# Reshaping a minibinder against a YkgJ family protein

A loop tyrosine, separated from a phenylalanine by a single glycine, marked the binding site on the target, a YkgJ family cysteine cluster protein from Thermoprotei. All structures and outcomes described here were computed from predicted interfaces, and none was measured.

Target sequence: MSNTLRFKCYHCIHCCFFVSIDEMPIILEDELHNLKLKADEYGINLNITKLCEGFYKLVIYGFCPFYNIQERRCRIHEVKPLSCRIYPLLINLKTRDIHISLACDWVIENLDMLTSNNIDIEEVFKYEVENIKTLYRKILNHIHRY

Starting binder, 90 residues: NLLEELLERFARGELSEEEFAREFQENPERLQRRMKELMEELGEYFDDYEPPSGDEFADISEGGPLPVAVKYFAFREFARAIASYLKEKQ

This is the structural model for those sequences.
Amino acid sequence: MSNTLRFKCYHCIHCCFFVSIDEMPIILEDELHNLKLKADEYGINLNITKLCEGFYKLVIYGFCPFYNIQERRCRIHEVKPLSCRIYPLLINLKTRDIHISLACDWVIENLDMLTSNNIDIEEVFKYEVENIKTLYRKILNHIHRY
Amino acid sequence: NLLEELLERFARGELSEEEFAREFQENPERLQRRMKELMEELGEYFDDYEPPSGDEFADISEGGPLPVAVKYFAFREFARAIASYLKEKQ
Repeated sequence: MSNTLRFKCYHCIHCCFFVSIDEMPIILEDELHNLKLKADEYGINLNITKLCEGFYKLVIYGFCPFYNIQERRCRIHEVKPLSCRIYPLLINLKTRDIHISLACDWVIENLDMLTSNNIDIEEVFKYEVENIKTLYRKILNHIHRY
Repeated sequence: NLLEELLERFARGELSEEEFAREFQENPERLQRRMKELMEELGEYFDDYEPPSGDEFADISEGGPLPVAVKYFAFREFARAIASYLKEKQ
């Protein structure tokens, strides 16, 4: 019988708060159009800054406007950018460290298990880690071309 | 200033995180602009981003070990720190 702890998003607001530039969402070029369409649908003004060819940053100082406080979930949860699908893992592109957010309600609830000697973090966050690897692969492919 | 008022009310326990977030989303451009100014005063700068080195990402993307470290980040801790900073600045 499997005894593997597996991350499940509780839809809390905490992944949608930003003050660290390095932790603000990375937006891939192939994600920009859909993101802008969703922003227009909800009357949201986006602040998007180009990082390099093919990569952008969604600049949010504070709480993300896509989070629906009344429904207690992201308005675009099912189609959120790849970098948002990595949360509660956090990527620092400068240091290349990957951190686990203690702002996430699920993480706090399971913190004792997550810090145990027997835990396989990559299995706990299997889909989030796969999304990290996909993001890094896309970044690597663009850097190679430029 | 509205952001500073909200931070002070939160620090005093007069405003919940949900109420703070609601106020933030009703005035996003104004509050985000002021938040950016505060982070710059605290030494947090948004620089032009250089592309990361390909060697550094290739290891992880090919199934290498994940360099996970646990760090703390919570809105409550941020809000209290900023409110304290603003009091000392006056």

That tyrosine, target Tyr61, formed a largely hydrophobic patch with Phe63, Phe17 and Val19, against which the binder's helices rested. A short binder strand also paired with the backbone of target Ile98 and Ile100. Each round applied replacements to the reference, meaning the best binder so far.

## Round 1

Changing methionine 35 to phenylalanine, glycine 64 to arginine and alanine 74 to threonine gave a design that underperformed the start in silico. Binder Met35 had rested against target Phe17, Val19 and Tyr61, while the other two positions only grazed the surface. The variant could not be placed reliably, leaving the cause uncertain, and it was discarded.

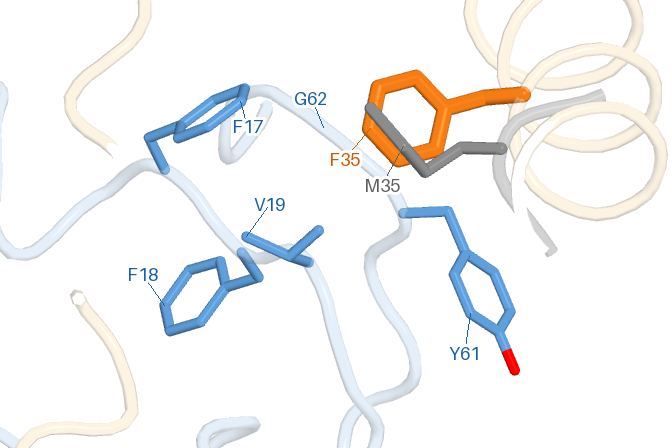
Methionine 35 to phenylalanine near target Phe17, Val19 and Tyr61, with the old side chain gray, the new one orange and target residues blue. Throughout, dashed lines are the polar contacts of just the one model drawn; the discussion ignores those that don't recur across predictions.

## Round 2

Replacing leucine 15 with isoleucine, glutamate 56 with isoleucine and leucine 66 with proline left the prediction about level, so the reference stayed. Binder position 15 had no lasting contact either way. Uncharged Ile56 gave up the salt bridge to target Arg96, and Pro66 lost contact with target Ile98 and Glu122. The binder shifted, and new packing of its Glu17 against target Ile13 and Phe63 may have compensated.

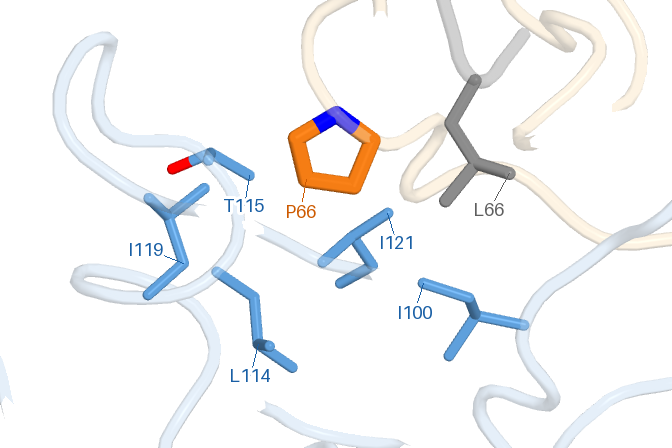
Leucine 66 to proline near target Ile100, Thr115 and Ile121, with the old binder overlaid on the new pose.

## Round 3

Phenylalanine 24 to valine, lysine 71 to tyrosine and alanine 74 to arginine together came out behind in the prediction and were dropped. Binder Phe24 had covered target Tyr61, Gly62 and Phe63, and binder Lys71 had touched target His99. A small valine would plausibly cover less of that aromatic loop, but no dependable structure emerged to show it.

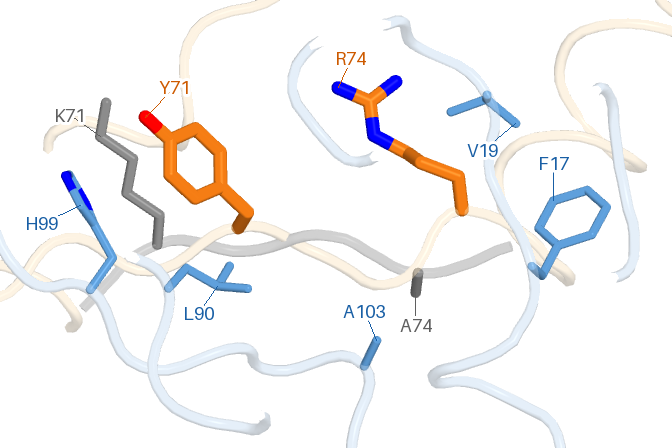
Lysine 71 to tyrosine and alanine 74 to arginine near target Leu90, His99 and Ala103.

## Round 4

With valine 70 changed to glycine and tyrosine 72 to isoleucine, the design roughly tied in silico and was not adopted. Both original side chains had touched target Leu102. Isoleucine preserved that hydrophobic contact, whereas glycine did not. As the pose moved, added contacts at target Ile100, Thr115 and Glu122 perhaps balanced reduced packing at target Val19 and Tyr61.

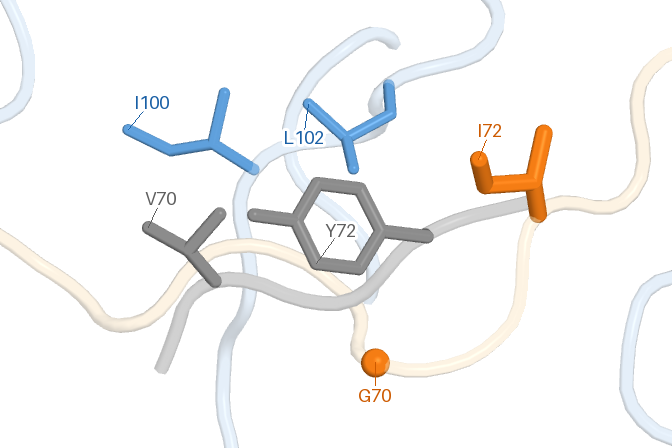
Tyrosine 72 to isoleucine and valine 70 to glycine beside target Ile100 and Leu102.

## Round 5

The combination of alanine 21 to glutamate, valine 68 to isoleucine and tyrosine 72 to phenylalanine underperformed in silico and was set aside. Binder Val68 and Tyr72 had met target Ile100 and Leu102, respectively, and their replacements were conservative. Binder Ala21 had sat against target Phe63 and Ile69, where a larger, charged residue might fit poorly. Without a trustworthy pose, this remained a guess.

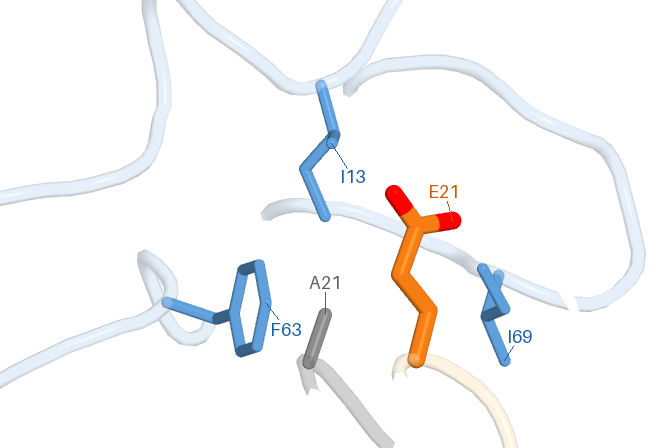
Alanine 21 to glutamate near target Ile13, Phe63 and Ile69.

## Round 6

Changing glutamine 32 to glutamate, methionine 35 to leucine and glutamate 44 to proline put the design behind in the prediction, and the start remained the reference. Binder Gln32 and Met35 had both leaned on target Tyr61, while binder Glu44 had hydrogen-bonded to the backbone of target Ile21. A proline side chain cannot make that bond, though the new complex was too uncertain to assign blame.

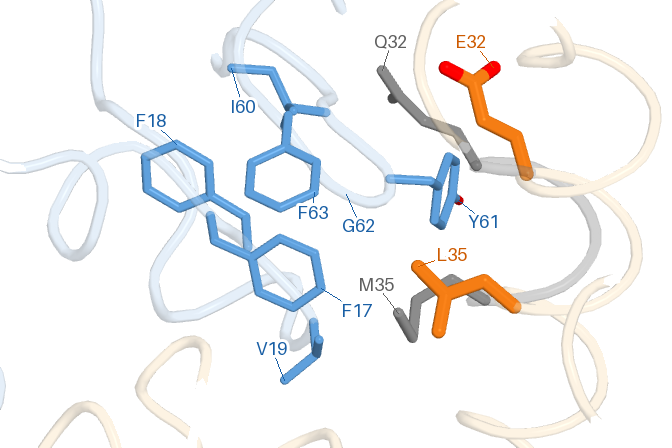
Methionine 35 to leucine and glutamine 32 to glutamate near target Phe17, Val19 and Tyr61.

## Round 7

Lysine 36 to alanine, methionine 39 to valine and phenylalanine 75 to proline jointly outperformed the reference in silico and were carried forward. The smaller side chains kept their partners: binder Ala36 still touched target Tyr61, and binder Val39 met target Val19 and Tyr61. Binder Pro75 retained target Phe17 and Phe63 and added His14. Compact nonpolar residues may have let the helices settle better on this patch, but the pose also shifted, and no single replacement could be credited.

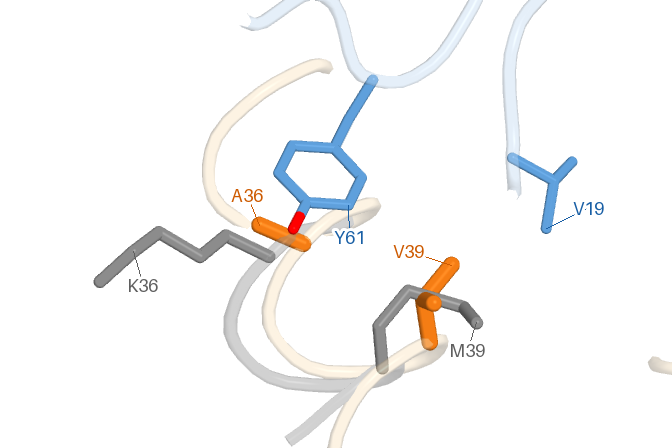
Methionine 39 to valine and lysine 36 to alanine beside target Val19 and Tyr61.

## Round 8

A design changing glutamate 29 to aspartate, valine 68 to lysine and alanine 69 to proline came out ahead in the prediction and became the reference. Binder Asp29 preserved a hydrogen bond to target Asn45. Position 68, by then without a stable contact, gained a salt bridge to target Asp97 and backbone hydrogen bonds with target Ile98 and Ile100. Binder Pro69 exchanged a backbone hydrogen bond to target His99 for packing against target Ile100 and Leu102. Because proline restricts backbone rotation, it may have helped align the strand for pairing.

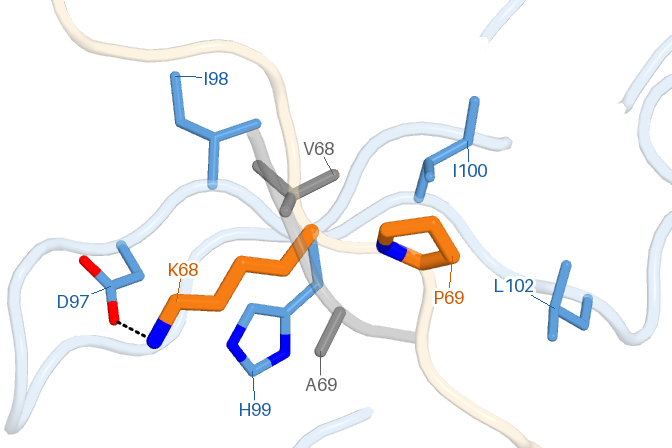
Valine 68 to lysine and alanine 69 to proline along target Asp97, Ile98, His99, Ile100 and Leu102.

## Round 9

Aspartate 59 to asparagine with phenylalanine 78 to serine underperformed by a wide margin in silico, and neither was kept. Binder position 59 made no persistent contact before or after. Binder Phe78, however, had lain against target Phe17 and Val19, whereas serine merely brushed target Val19 and Ser20. Losing that large hydrophobic ring was the likelier cause, and the shifted binder also lost hydrogen bonds to the backbone of target Tyr61 and Cys64.

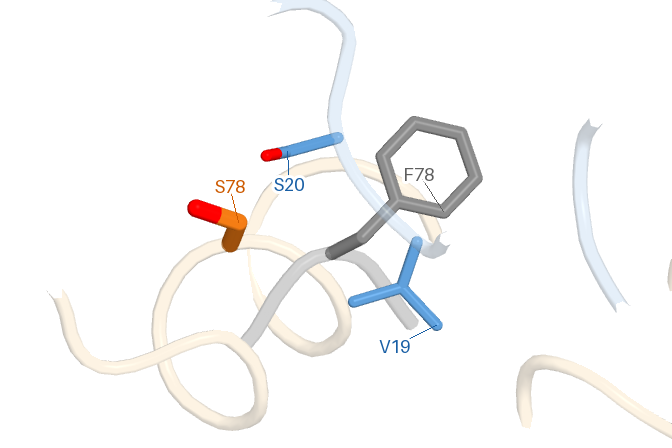
Phenylalanine 78 to serine near target Val19 and Ser20, with the old binder overlaid on the new pose.

## Round 10

Glutamate 17 to alanine, alanine 58 to valine and tyrosine 72 to asparagine came out far behind in the prediction and were discarded. Binder Ala17 could not keep the hydrogen bond to target His14, and position 58 lost a faint contact with target Arg96. Binder Tyr72 had come to span target Ser20, Glu23, Leu90 and Ser101. Asparagine kept only target Leu90 and a hydrogen bond to target Ser101, perhaps a poor trade for a broad ring.

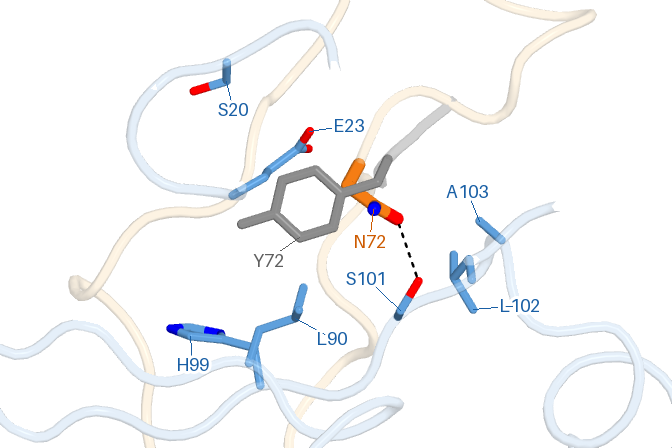
Tyrosine 72 to asparagine among target Ser20, Glu23, Leu90 and Ser101.

## Round 11

After glutamine 25 was changed to methionine and tyrosine 49 to phenylalanine, the design outperformed the reference in silico and replaced it. Binder Gln25 had hydrogen-bonded to the backbone of target Cys64 and Tyr67. Methionine gave up those bonds, kept target Ile69 and added Phe63, suggesting that nonpolar packing suited this spot. Binder Phe49 lost a glancing contact with target Asp22 and had no consistent partner in this model, so its contribution was unclear.

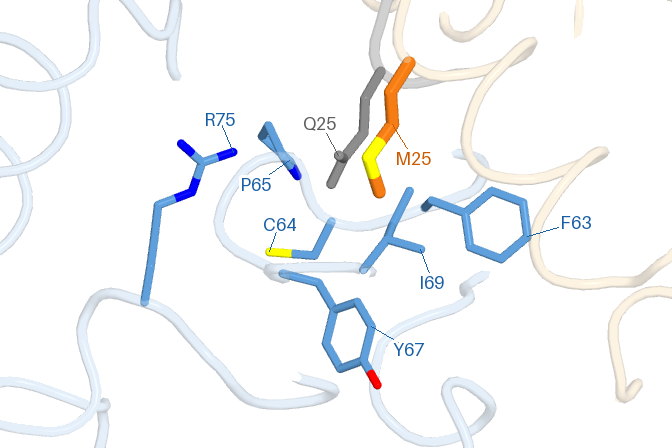
Glutamine 25 to methionine near target Phe63, Cys64, Tyr67 and Ile69.

## Round 12

Methionine 35 to phenylalanine, isoleucine 60 to arginine and valine 70 to glycine underperformed in silico, leaving the reference unchanged. Binder Phe35 reached the same target residues as methionine, but Arg60 lost the packing against target Ile98. Binder Gly70 kept its backbone bond with target Ile100 while losing the bond with target Leu102 and the contact with His99. Glycine's flexibility may have frayed the strand.

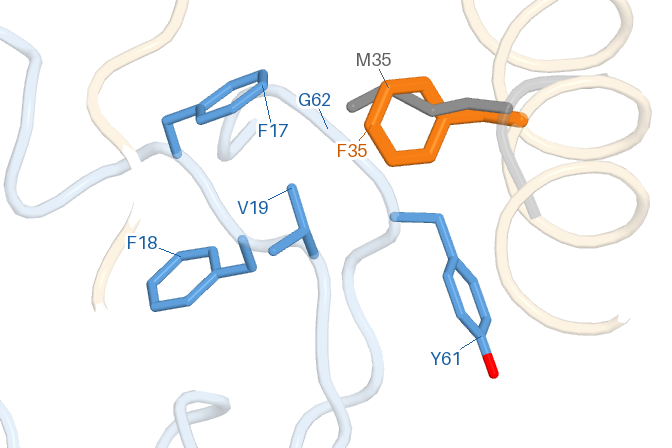
Methionine 35 to phenylalanine beside target Phe17, Val19, Tyr61 and Gly62.

## Round 13

The pair leucine 66 to proline and alanine 74 to threonine came out ahead in the prediction and was retained. Binder Leu66 had met target Thr115 and Ile121, whereas proline only skimmed target Ile98. Binder Thr74 kept target His14 and added Ala103, and binder Tyr72 gained a hydrogen bond to target His99. These gains may have outweighed the losses, which included the salt bridge to target Asp97. Both replacements had appeared in discarded combinations, a reminder that a group's outcome need not apply to each member.

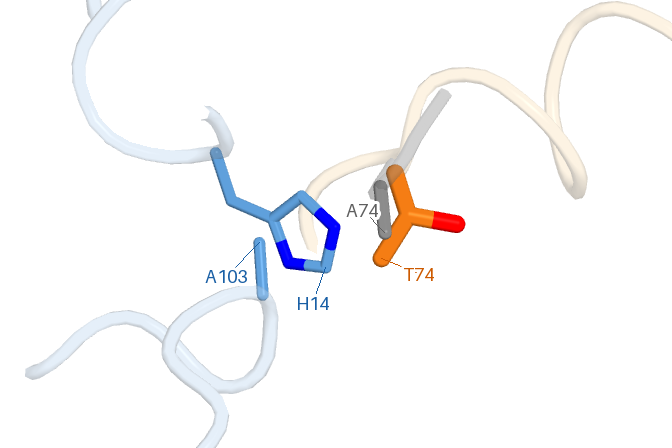
Alanine 74 to threonine beside target His14 and Ala103.

## Round 14

Combining methionine 35 to phenylalanine, aspartate 47 to alanine and isoleucine 60 to arginine left the design behind in the prediction, so the reference held. Binder Ala47 removed both a contact and a likely charge repulsion with target Asp22, and Phe35 again kept methionine's partners. Binder Arg60 lost a hydrophobic contact, this time with target Val129, and binder Tyr72 lost its bond to target His99. Either loss might have mattered.

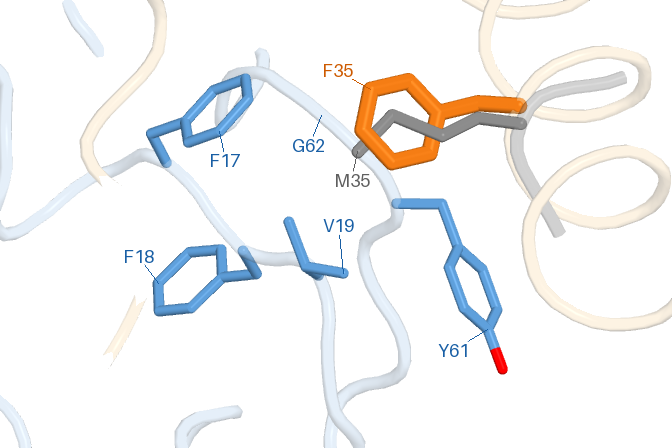
Methionine 35 to phenylalanine with target Phe17, Phe18, Val19, Tyr61 and Gly62.

## Round 15

Methionine 35 to phenylalanine plus valine 70 to glycine underperformed heavily in silico and was dropped. The partners of binder Phe35 were unchanged and offered no explanation. Binder Gly70, though, lost its backbone bonds with target Ile100 and Leu102. Glycine had been tolerated in round 4, before this position paired with the target strand, so valine probably mattered more once that pairing formed.

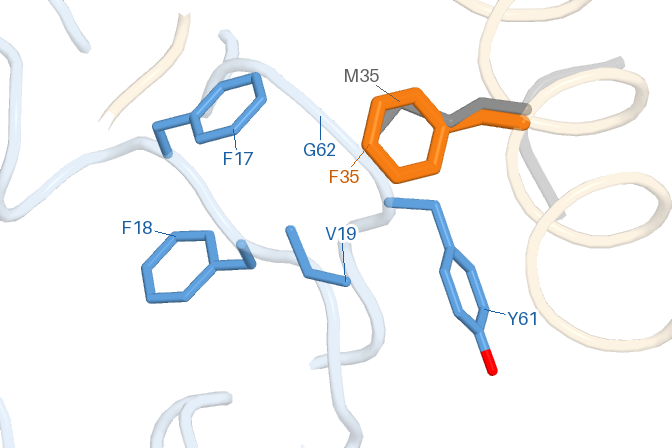
Methionine 35 to phenylalanine near target Phe17, Val19 and Tyr61.

## Round 16

With glutamate 18 and lysine 68 both changed to phenylalanine, the design came out behind in the prediction and was not kept. Binder Phe18 traded target Ile69 for Ile13, Tyr67 and Arg72. Binder Phe68 lost the backbone bonds with target Ile98 and Ile100 and hardly reached His99, which again suggested disrupted strand pairing.

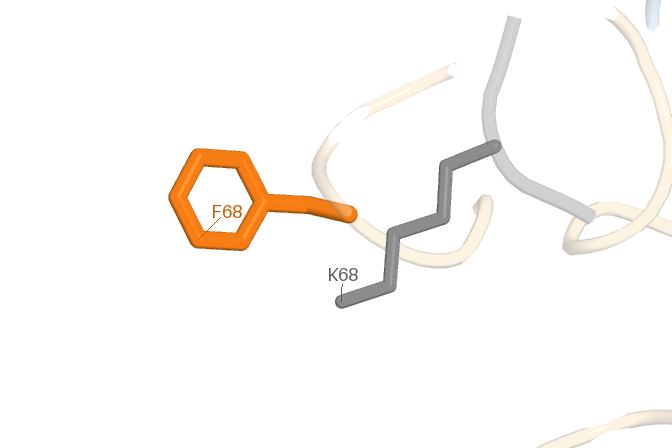
Lysine 68 to phenylalanine, with the old binder overlaid on the new pose and no target residue close enough to draw.

## What this target wants from a binder

The best design came from round 13 and far outperformed the start in silico. It carried the replacements from rounds 7, 8, 11 and 13, and its interface was predicted with confidence.

Final binder: NLLEELLERFARGELSEEEFAREFMENPDRLQRRMAELVEELGEYFDDFEPPSGDEFADISEGGPPPKPVKYFTPREFARAIASYLKEKQ

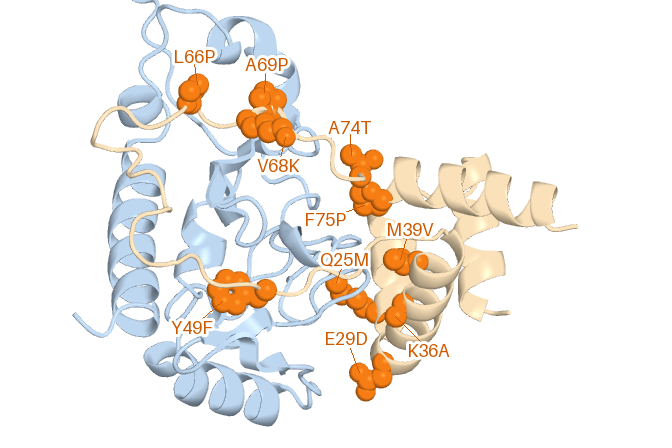
The final complex, with the target pale blue, the binder pale orange and side chains that differ from the start as orange spheres.

The predictions favored nonpolar cover over target Phe17, Val19, Tyr61, Phe63 and Ile69. The binder supplied it through aromatic Phe24 and Phe78, flexible Met25 and Met35, and compact Ala21, Ala36, Val39 and Pro75. They also favored a binder strand of Lys68, Pro69 and Val70 along target Ile98 to Leu102, where backbone pairing appeared more important than the salt bridge. Around these regions, the preferred binder had a broad, hydrogen-bonding Tyr72, a hydrophobic Ile60, and polar Glu17 and Thr74 against target His14.

The predictions disfavored combinations that shrank binder Phe78 or Tyr72 to small polar residues, put charge at positions 21 or 60, or replaced Met35. Since no replacement was tested alone, these preferences remained inferences. Once the binder strand had paired along its length, the predictions also favored keeping phenylalanine out of position 68 and glycine out of position 70.